# Changes to a minibinder against a phosphoglucomutase/phosphomannomutase domain

The target was the C-terminal domain of a phosphoglucomutase/phosphomannomutase from Alphaproteobacteria.

Target sequence: MGRGYDDGMRVAVEICRILDRNPDSAMSDLRKALPRTWATPTMSPWCADTEKYEVLARIVGRLEAKAEAGETVGGRAIDRVVTVNGARVILDNGAWGLVRASSNTPNLVVVCESPESEAEMRAIFADIDAVIRTEPSVGDYDQSI

Starting minibinder: SNRKIKILKFMSDVFPGEKKLFKKEIKKVSKMKDKKDAYDSMIIFLGKIIDENPYSIKFQTLLEILN

Backbone model:
Amino acid sequence: MGRGYDDGMRVAVEICRILDRNPDSAMSDLRKALPRTWATPTMSPWCADTEKYEVLARIVGRLEAKAEAGETVGGRAIDRVVTVNGARVILDNGAWGLVRASSNTPNLVVVCESPESEAEMRAIFADIDAVIRTEPSVGDYDQSI
Amino acid sequence: SNRKIKILKFMSDVFPGEKKLFKKEIKKVSKMKDKKDAYDSMIIFLGKIIDENPYSIKFQTLLEILN
Repeated sequence: MGRGYDDGMRVAVEICRILDRNPDSAMSDLRKALPRTWATPTMSPWCADTEKYEVLARIVGRLEAKAEAGETVGGRAIDRVVTVNGARVILDNGAWGLVRASSNTPNLVVVCESPESEAEMRAIFADIDAVIRTEPSVGDYDQSI
Repeated sequence: SNRKIKILKFMSDVFPGEKKLFKKEIKKVSKMKDKKDAYDSMIIFLGKIIDENPYSIKFQTLLEILN
């Protein structure tokens, strides 16, 4: 005991309750109502477990500095940087790029999502990767996009 | 178990950057015999995904629709 409710678990229970009370066609309808987006798969560049949190902290700081300087990511203004778990750079149209540490493997994790286009998604990824590349100890991604 | 798999497949579309993790969880849950264990596994997994992706565009839209 000693654990309060996790916000994500509470939300998961509520979503599942709503879905369980409704026929399978409700999920079909919800899927149609959700916007189309373009997202990278989970992109996992190598980073040693012994370094990855210090490396990540420097990357986060550089992304925060980029936002403070009024620079763009993916060609868009940065609305904010959320640092609860790594850095999520949120753009003025809701697009975002995330870099965080993998808890399970010697990797960082990068995910990007755009509500506008595949091209915007790729541009966001390129700009996040450019910051990652300022850390020479971060290795190759597990896949290409 | 079938309903939980349908829910997980739906939620994988909500979090497209996490599809690898969803495939793994779907496989795990599909092999579980105990309905409570399967449900608990799904909730723990979804909770973690939600905590790590609160600003996912599709997830935010889903929350708006369900409210």

All structures were modelled, and effects on binding were computed from them rather than measured.

## Nonpolar contacts of the binder's helices

Round 1 tested I57R in the binder's helix 4. Ile57 lay against target Thr37, Gly94, Trp96, Glu113, Ser114 and Pro115, with a backbone hydrogen bond to Glu113. The variant ranked lower than the starting design, which remained the current lead. Arg57 retained only target Thr37, and binder Glu52 lost its salt bridge to target Arg100. A long, charged side chain probably fitted poorly between the tryptophan and proline rings.

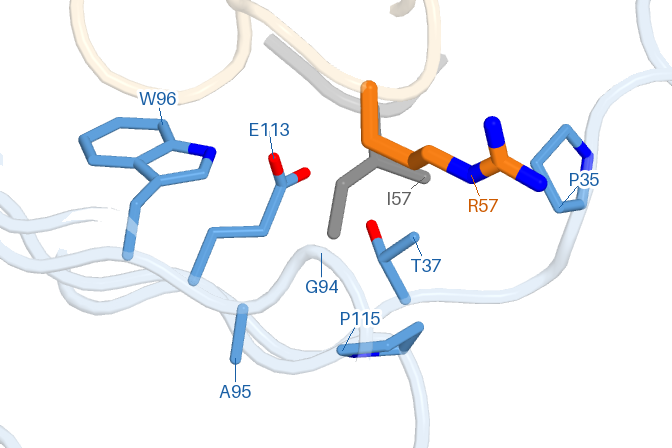
I57R, with the old side chain in gray, the new one in orange and target residues, including Thr37, Trp96 and Glu113, in blue. Each close-up shows one of several predicted models, with close polar atoms joined by dashes; the discussion ignores those that don't recur across predictions.

In round 2, M11F replaced a helix 1 methionine that touched target Ile15. The ranking hardly moved, and the change was not kept. Phe11 met the same isoleucine, suggesting that either nonpolar side chain could cover it.

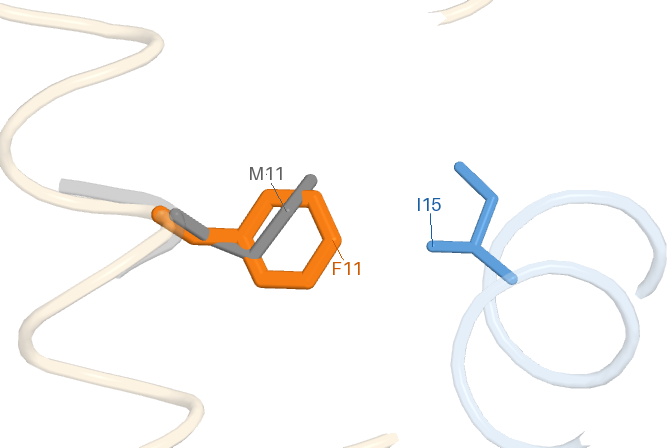
M11F beside target Ile15.

Round 3 made I57Q, at the binder isoleucine that sat among target Thr37, Trp96, Pro115 and their neighbors. The calculation disfavored it, so Ile57 stayed. Gln57 contacted only target Pro115, and the backbone hydrogen bond was gone. Since glutamine is neutral, charge alone could not explain the results here; the site seemed to prefer a branched, nonpolar side chain.

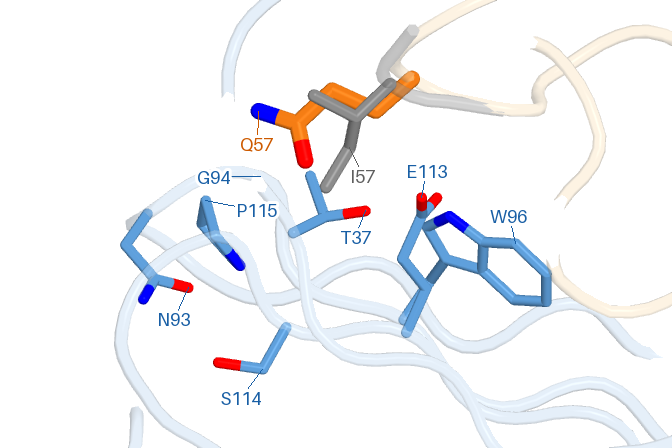
I57Q among target Thr37, Trp96, Glu113 and Pro115.

Round 4 introduced L62V in helix 4, where the leucine rested on target Leu30. It ranked about level with the current lead and was set aside. Val62 touched target Ile15 instead. Elsewhere, binder Ile7 and Leu46 gained nonpolar contacts and Glu18 a salt bridge, while Arg3 lost its links to target Asn22 and Asp24. Gains and losses may have balanced.

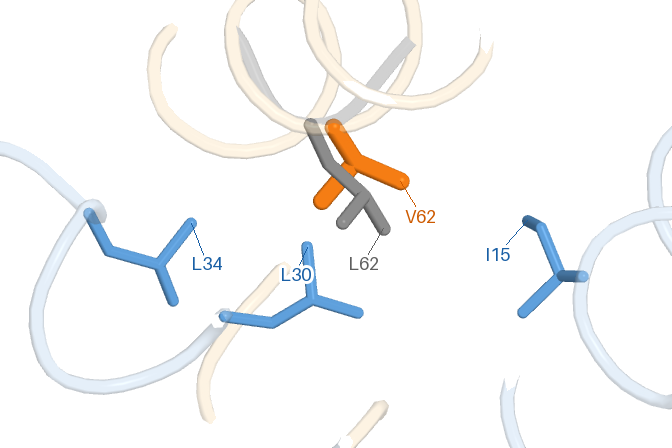
L62V with target Ile15, Leu30 and Leu34.

The change in round 5 was I50Y, at a helix 3 isoleucine covering target Gly8, Val11 and Ala12. Predicted binding was essentially unchanged, and Ile50 was retained. Tyr50 kept those partners and reached target Ile15, but binder Phe59 lost target Val11 and binder Ile7 lost target Met27. The ring apparently fitted at some cost to other contacts.

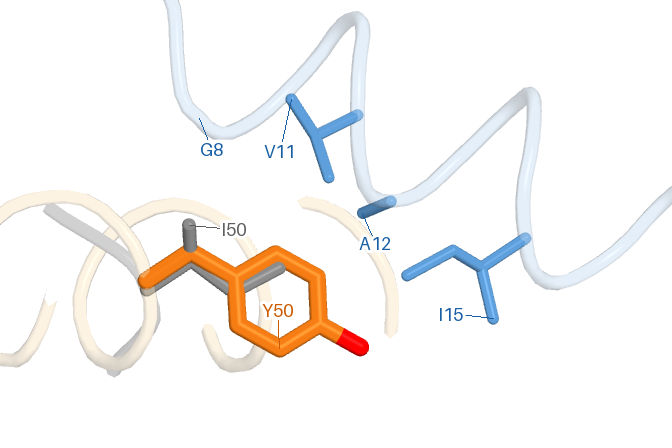
I50Y with target Gly8, Val11, Ala12 and Ile15.

## Polar contacts of helices 1 and 3

Round 6 tried R3M. Binder Arg3 formed salt bridges with target Asp20 and Asp24 and hydrogen bonds to the backbone of Leu19 and Asn22. The calculation showed no real preference, and the current lead stood. Met3 lay against target Pro23 and Met27, so nonpolar contact may have compensated, or the polar network may have contributed little.

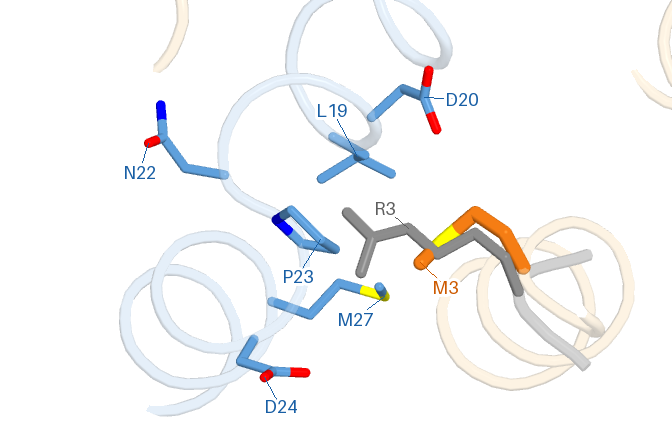
R3M near target Asp20, Pro23, Asp24 and Met27.

In round 7, D51S altered a helix 3 aspartate that was hydrogen-bonded to the backbone of target Gly8. The variant ranked about the same and was not carried forward. Ser51 only grazed that glycine, which suggested that the hydrogen bond was dispensable.

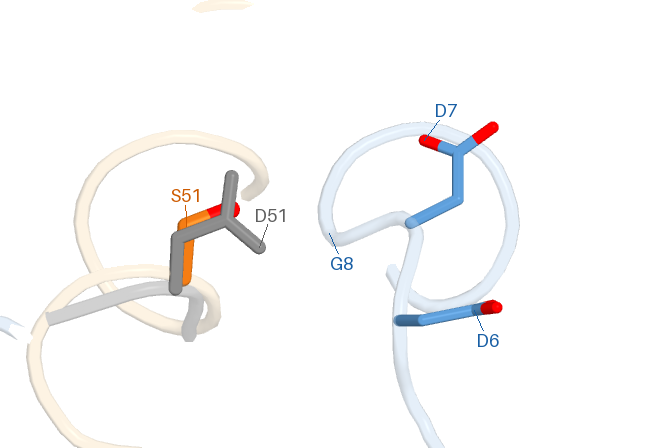
D51S beside target Asp6, Asp7 and Gly8.

Round 8 reversed a charge in helix 1 with K6E. Lys6 had leaned on target Asp24 and formed a salt bridge with it. The change was predicted to improve binding, and this design became the current lead. Glu6 itself merely brushed target Met27. Binder Ile7 and Leu46 gained contacts with target Cys16 and Ala12, respectively, and binder Glu18 took over from Gly17 in hydrogen-bonding to target Thr42. Binder Pro16 and Ile43 lost some packing. The benefit may have come from a shift in how the binder sat, though the local contacts did not explain it.

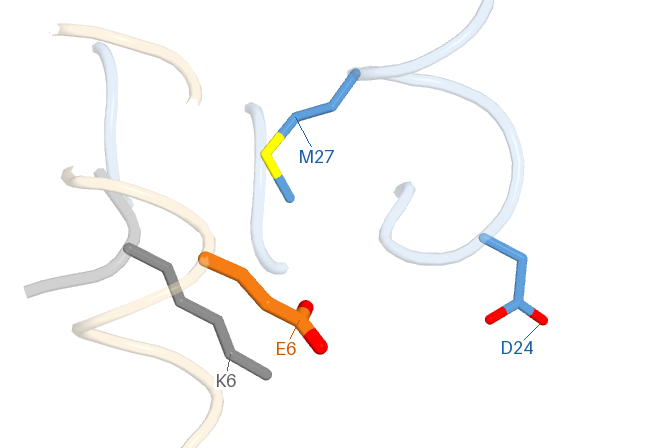
K6E with target Asp24 and Met27.

## Helix 3 and the start of helix 4

Round 9 added L46Y to the K6E design, at a helix 3 leucine that touched target Ala12. It ranked lower and was dropped. Tyr46 reached target Ile15 as well as Ala12, while binder Met11 lost target Ile15 and binder Ile7 lost target Cys16. The larger ring may have crowded helix 1 away from this surface.

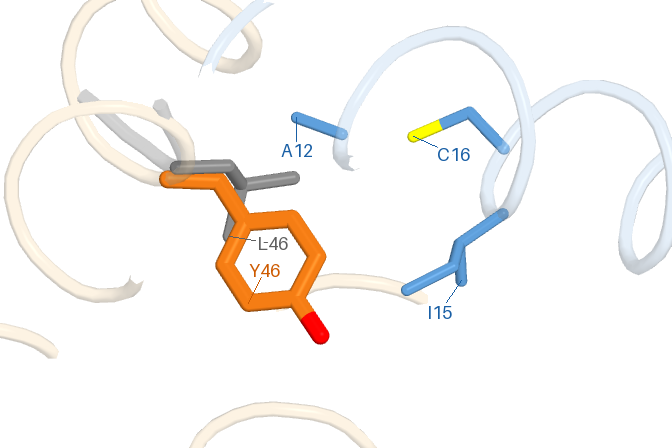
L46Y with target Ala12, Ile15 and Cys16.

Round 10 tested D51P, replacing the binder aspartate that bonded to the backbone of target Gly8. The calculation strongly disfavored this variant, and Asp51 stayed. Pro51 sat against the glycine without the hydrogen bond. Serine had lost that bond at little cost, so the likelier cause was proline itself, which lacks a backbone amide hydrogen and could have distorted helix 3.

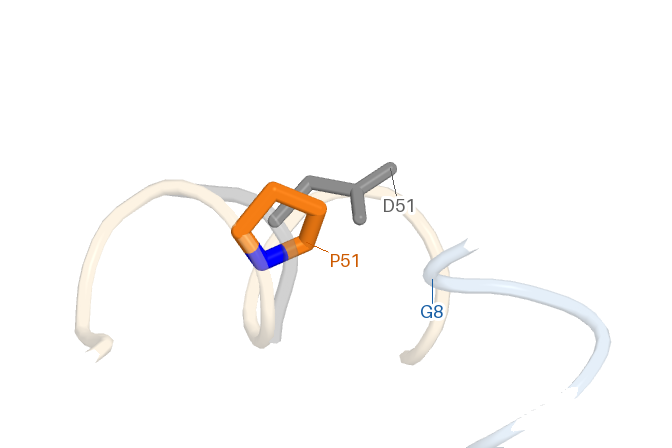
D51P beside target Gly8, with the old binder laid onto the new pose.

In round 11, K58P changed a lysine near the start of helix 4 that, in the current lead, contacted target Pro35 and Arg36. The design ranked higher and became the current lead, now carrying K6E and K58P. Pro58 rested on target Thr37. Proline is often accommodated in a helix's first turn, where its missing amide hydrogen matters little, and here it may have steadied the segment bearing binder Ile57. Removing a positive charge beside target Arg36 could also have helped.

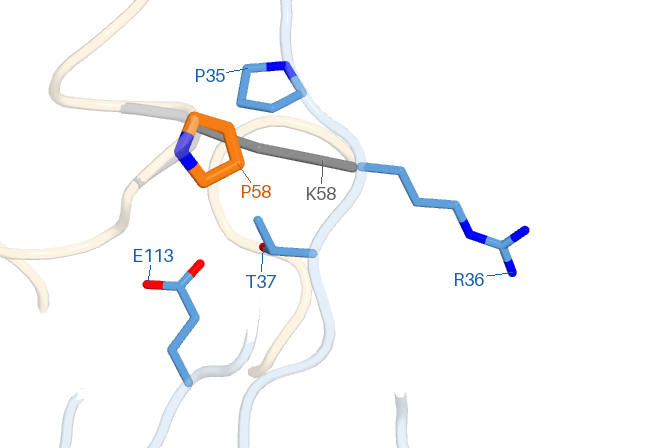
K58P with target Pro35, Arg36, Thr37 and Glu113.

## The faces of helices 1 and 4

Round 12 made E6N, at a binder glutamate that now lay close to the like charge of target Asp24. Predicted binding stayed much the same, and Glu6 was kept. Asn6 hydrogen-bonded to that aspartate, and binder Ile7 traded target Cys16 for Met27. Because a neutral residue did about as well as an acidic one, the earlier gain probably owed more to removing lysine than to adding negative charge.

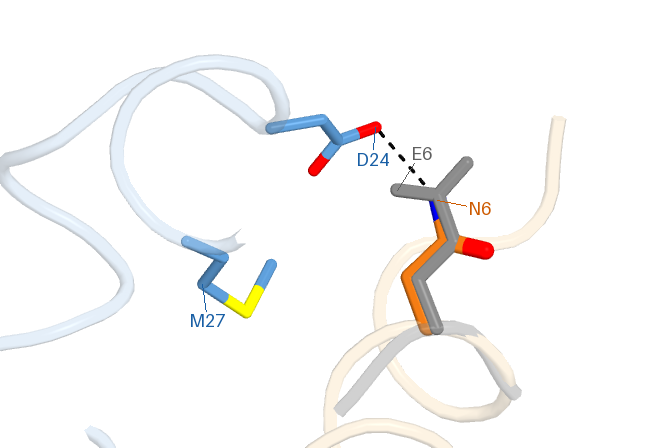
E6N with target Asp24 and Met27.

Round 13 applied L62V to the current lead, in which binder Leu62 still touched target Leu30. The variant ranked far lower and was discarded. Val62 made only a glancing contact with target Leu34 and did not settle on Ile15 as it had in round 4. Binder Arg3 lost the same links in both rounds, so that loss did not explain the difference. With K6E and K58P present, the shorter side chain apparently found no substitute for target Leu30.

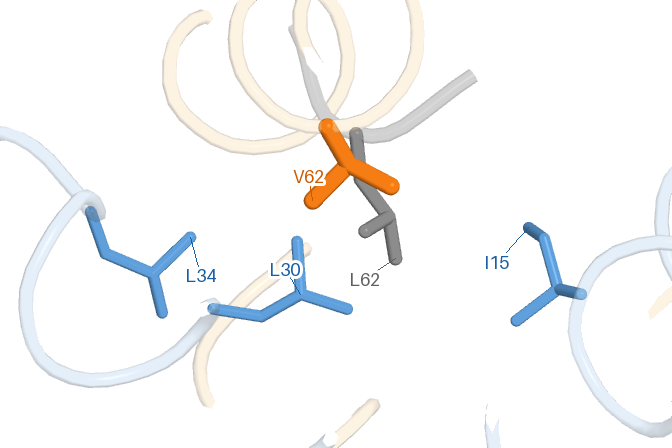
L62V near target Ile15, Leu30 and Leu34.

Round 14 moved to L63I, at a helix 4 leucine only just within reach of target Val11. The calculation was indifferent, leaving the current lead in place. Ile63 skimmed target Val11 and Ile15, and both isomers seemed too peripheral to matter much.

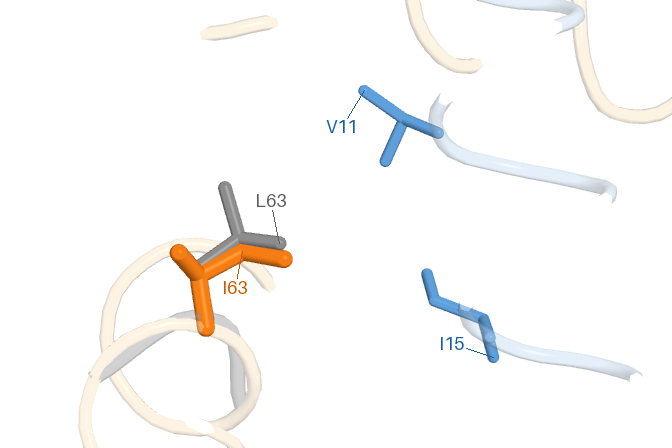
L63I with target Val11 and Ile15.

## The loop after helix 1

In round 15, P16E replaced a binder loop proline that lightly touched target Thr37, Ala39 and Glu113. The ranking held steady, and the change was not adopted. Glu16 approached target Arg36 and Thr37 but formed no salt bridge, which may be why the added charge brought no gain.

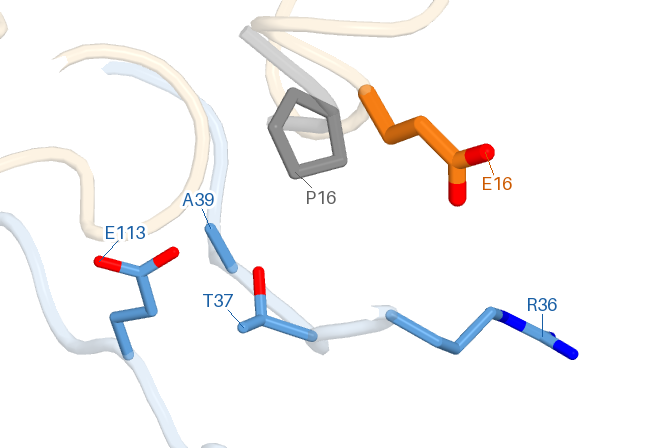
P16E near target Arg36, Thr37, Ala39 and Glu113.

Round 16 tested E18D in the same loop, where Glu18 hydrogen-bonded to target Thr42, including its backbone. It ranked alongside the current lead, which was retained. The shorter Asp18 had only faint contact with target Pro41 and Thr42, while binder Met42 gained target Cys16. The lost bonds were probably worth little, or were offset by that contact.

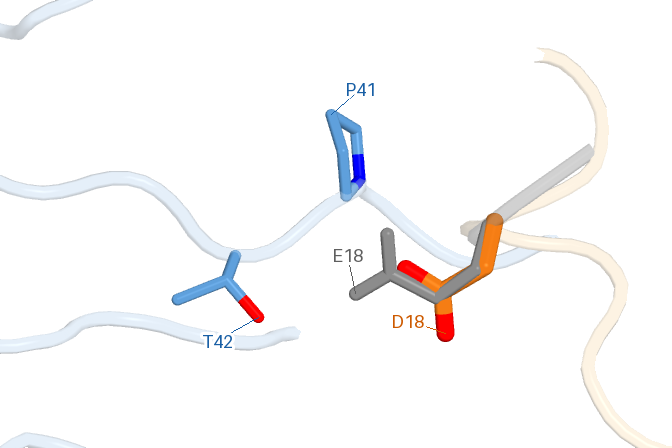
E18D beside target Pro41 and Thr42.

## The edges of the interface

Round 17 brought K9Y to helix 1, where the lysine scarcely reached target Arg31. No appreciable effect on binding was predicted, and Lys9 stayed. Tyr9 was just as marginal to that arginine, suggesting that the ring had little target surface to cover.

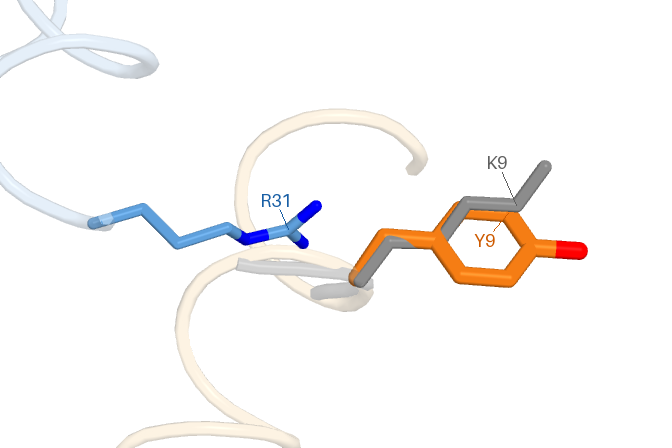
K9Y near target Arg31.

Round 18 tried R3Q, at the binder arginine linked to target Asp20, Asp24 and the backbone of Leu19 and Asn22. The variant was neither favored nor disfavored and was not kept. Gln3 lost those bonds and only brushed target Leu19, Asp20, Pro23 and Met27. Together with R3M, this implied that the network added little, perhaps because water competes well for such polar groups.

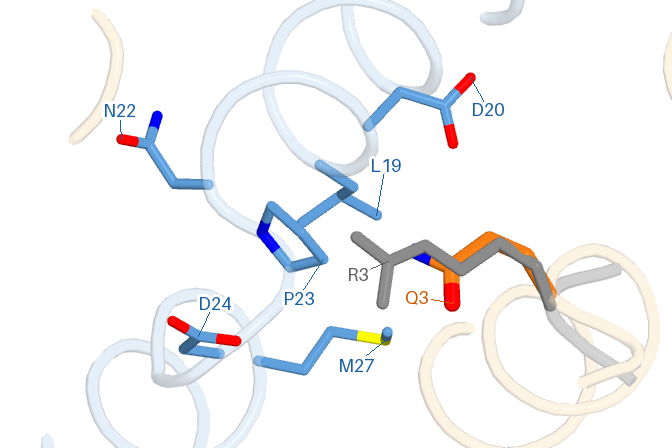
R3Q with target Leu19, Asp20, Asn22 and Asp24.

In round 19, T61H changed a helix 4 threonine lying against target Leu34 and Pro35. It ranked about the same, and Thr61 remained. His61 kept only target Pro35, and binder Arg3 lost its links to target Asn22 and Asp24. The contact from position 61 to target Leu34 appeared not to be essential.

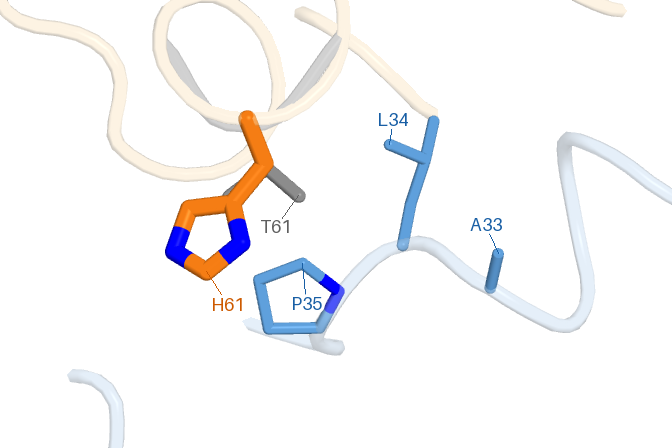
T61H with target Ala33, Leu34 and Pro35.

## The whole interface

The best design was the one from round 11, carrying K6E and K58P. It ranked far higher than the starting design, and its interface was predicted with confidence.

Final minibinder: SNRKIEILKFMSDVFPGEKKLFKKEIKKVSKMKDKKDAYDSMIIFLGKIIDENPYSIPFQTLLEILN

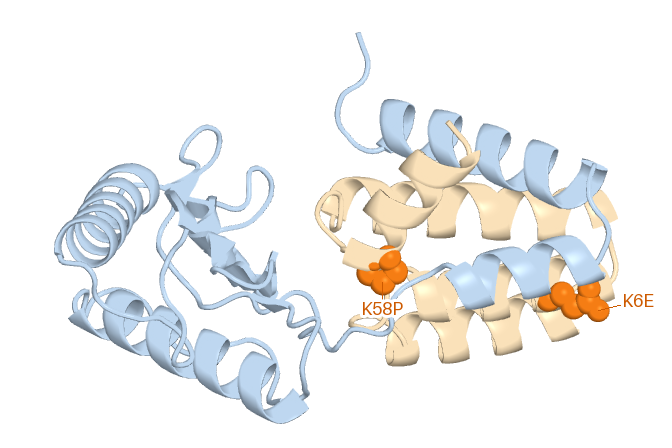
The final complex, with the target in pale blue, the binder in pale orange and the side chains changed by K6E and K58P as orange spheres.

The predictions favored a binder that covered the target's helices with nonpolar side chains. Binder Ile7, Phe10 and Met11 spanned the target surface from Ile15 to Leu34; binder Ile43, Leu46 and Ile50 gathered around target Ala12; and binder Leu62 and Leu66 met target Leu30. Nearby, binder Tyr55 and Ile57 engaged the patch around target Trp96. Several of these, including binder Phe10 and Tyr55, were never changed, so their importance was inferred from contacts alone.

The clearest computed preferences in the binder were for nonpolar isoleucine over arginine or glutamine at 57, leucine over the bulkier tyrosine at 46, and proline over lysine at 58. At position 6, glutamate was favored over lysine, and asparagine did about as well as glutamate. Leucine was the safer choice at 62, because valine was tolerated in the starting design but strongly disfavored once K6E and K58P were present.

Aromatic rings at binder positions 11 and 50 were accepted without gain, and the changes tried at 3, 9, 16, 18, 61 and 63 made little difference. Overall, the predictions favored preserving the nonpolar fit over preserving peripheral salt bridges and hydrogen bonds, and placing proline at the start of helix 4 while avoiding it at position 51 in helix 3.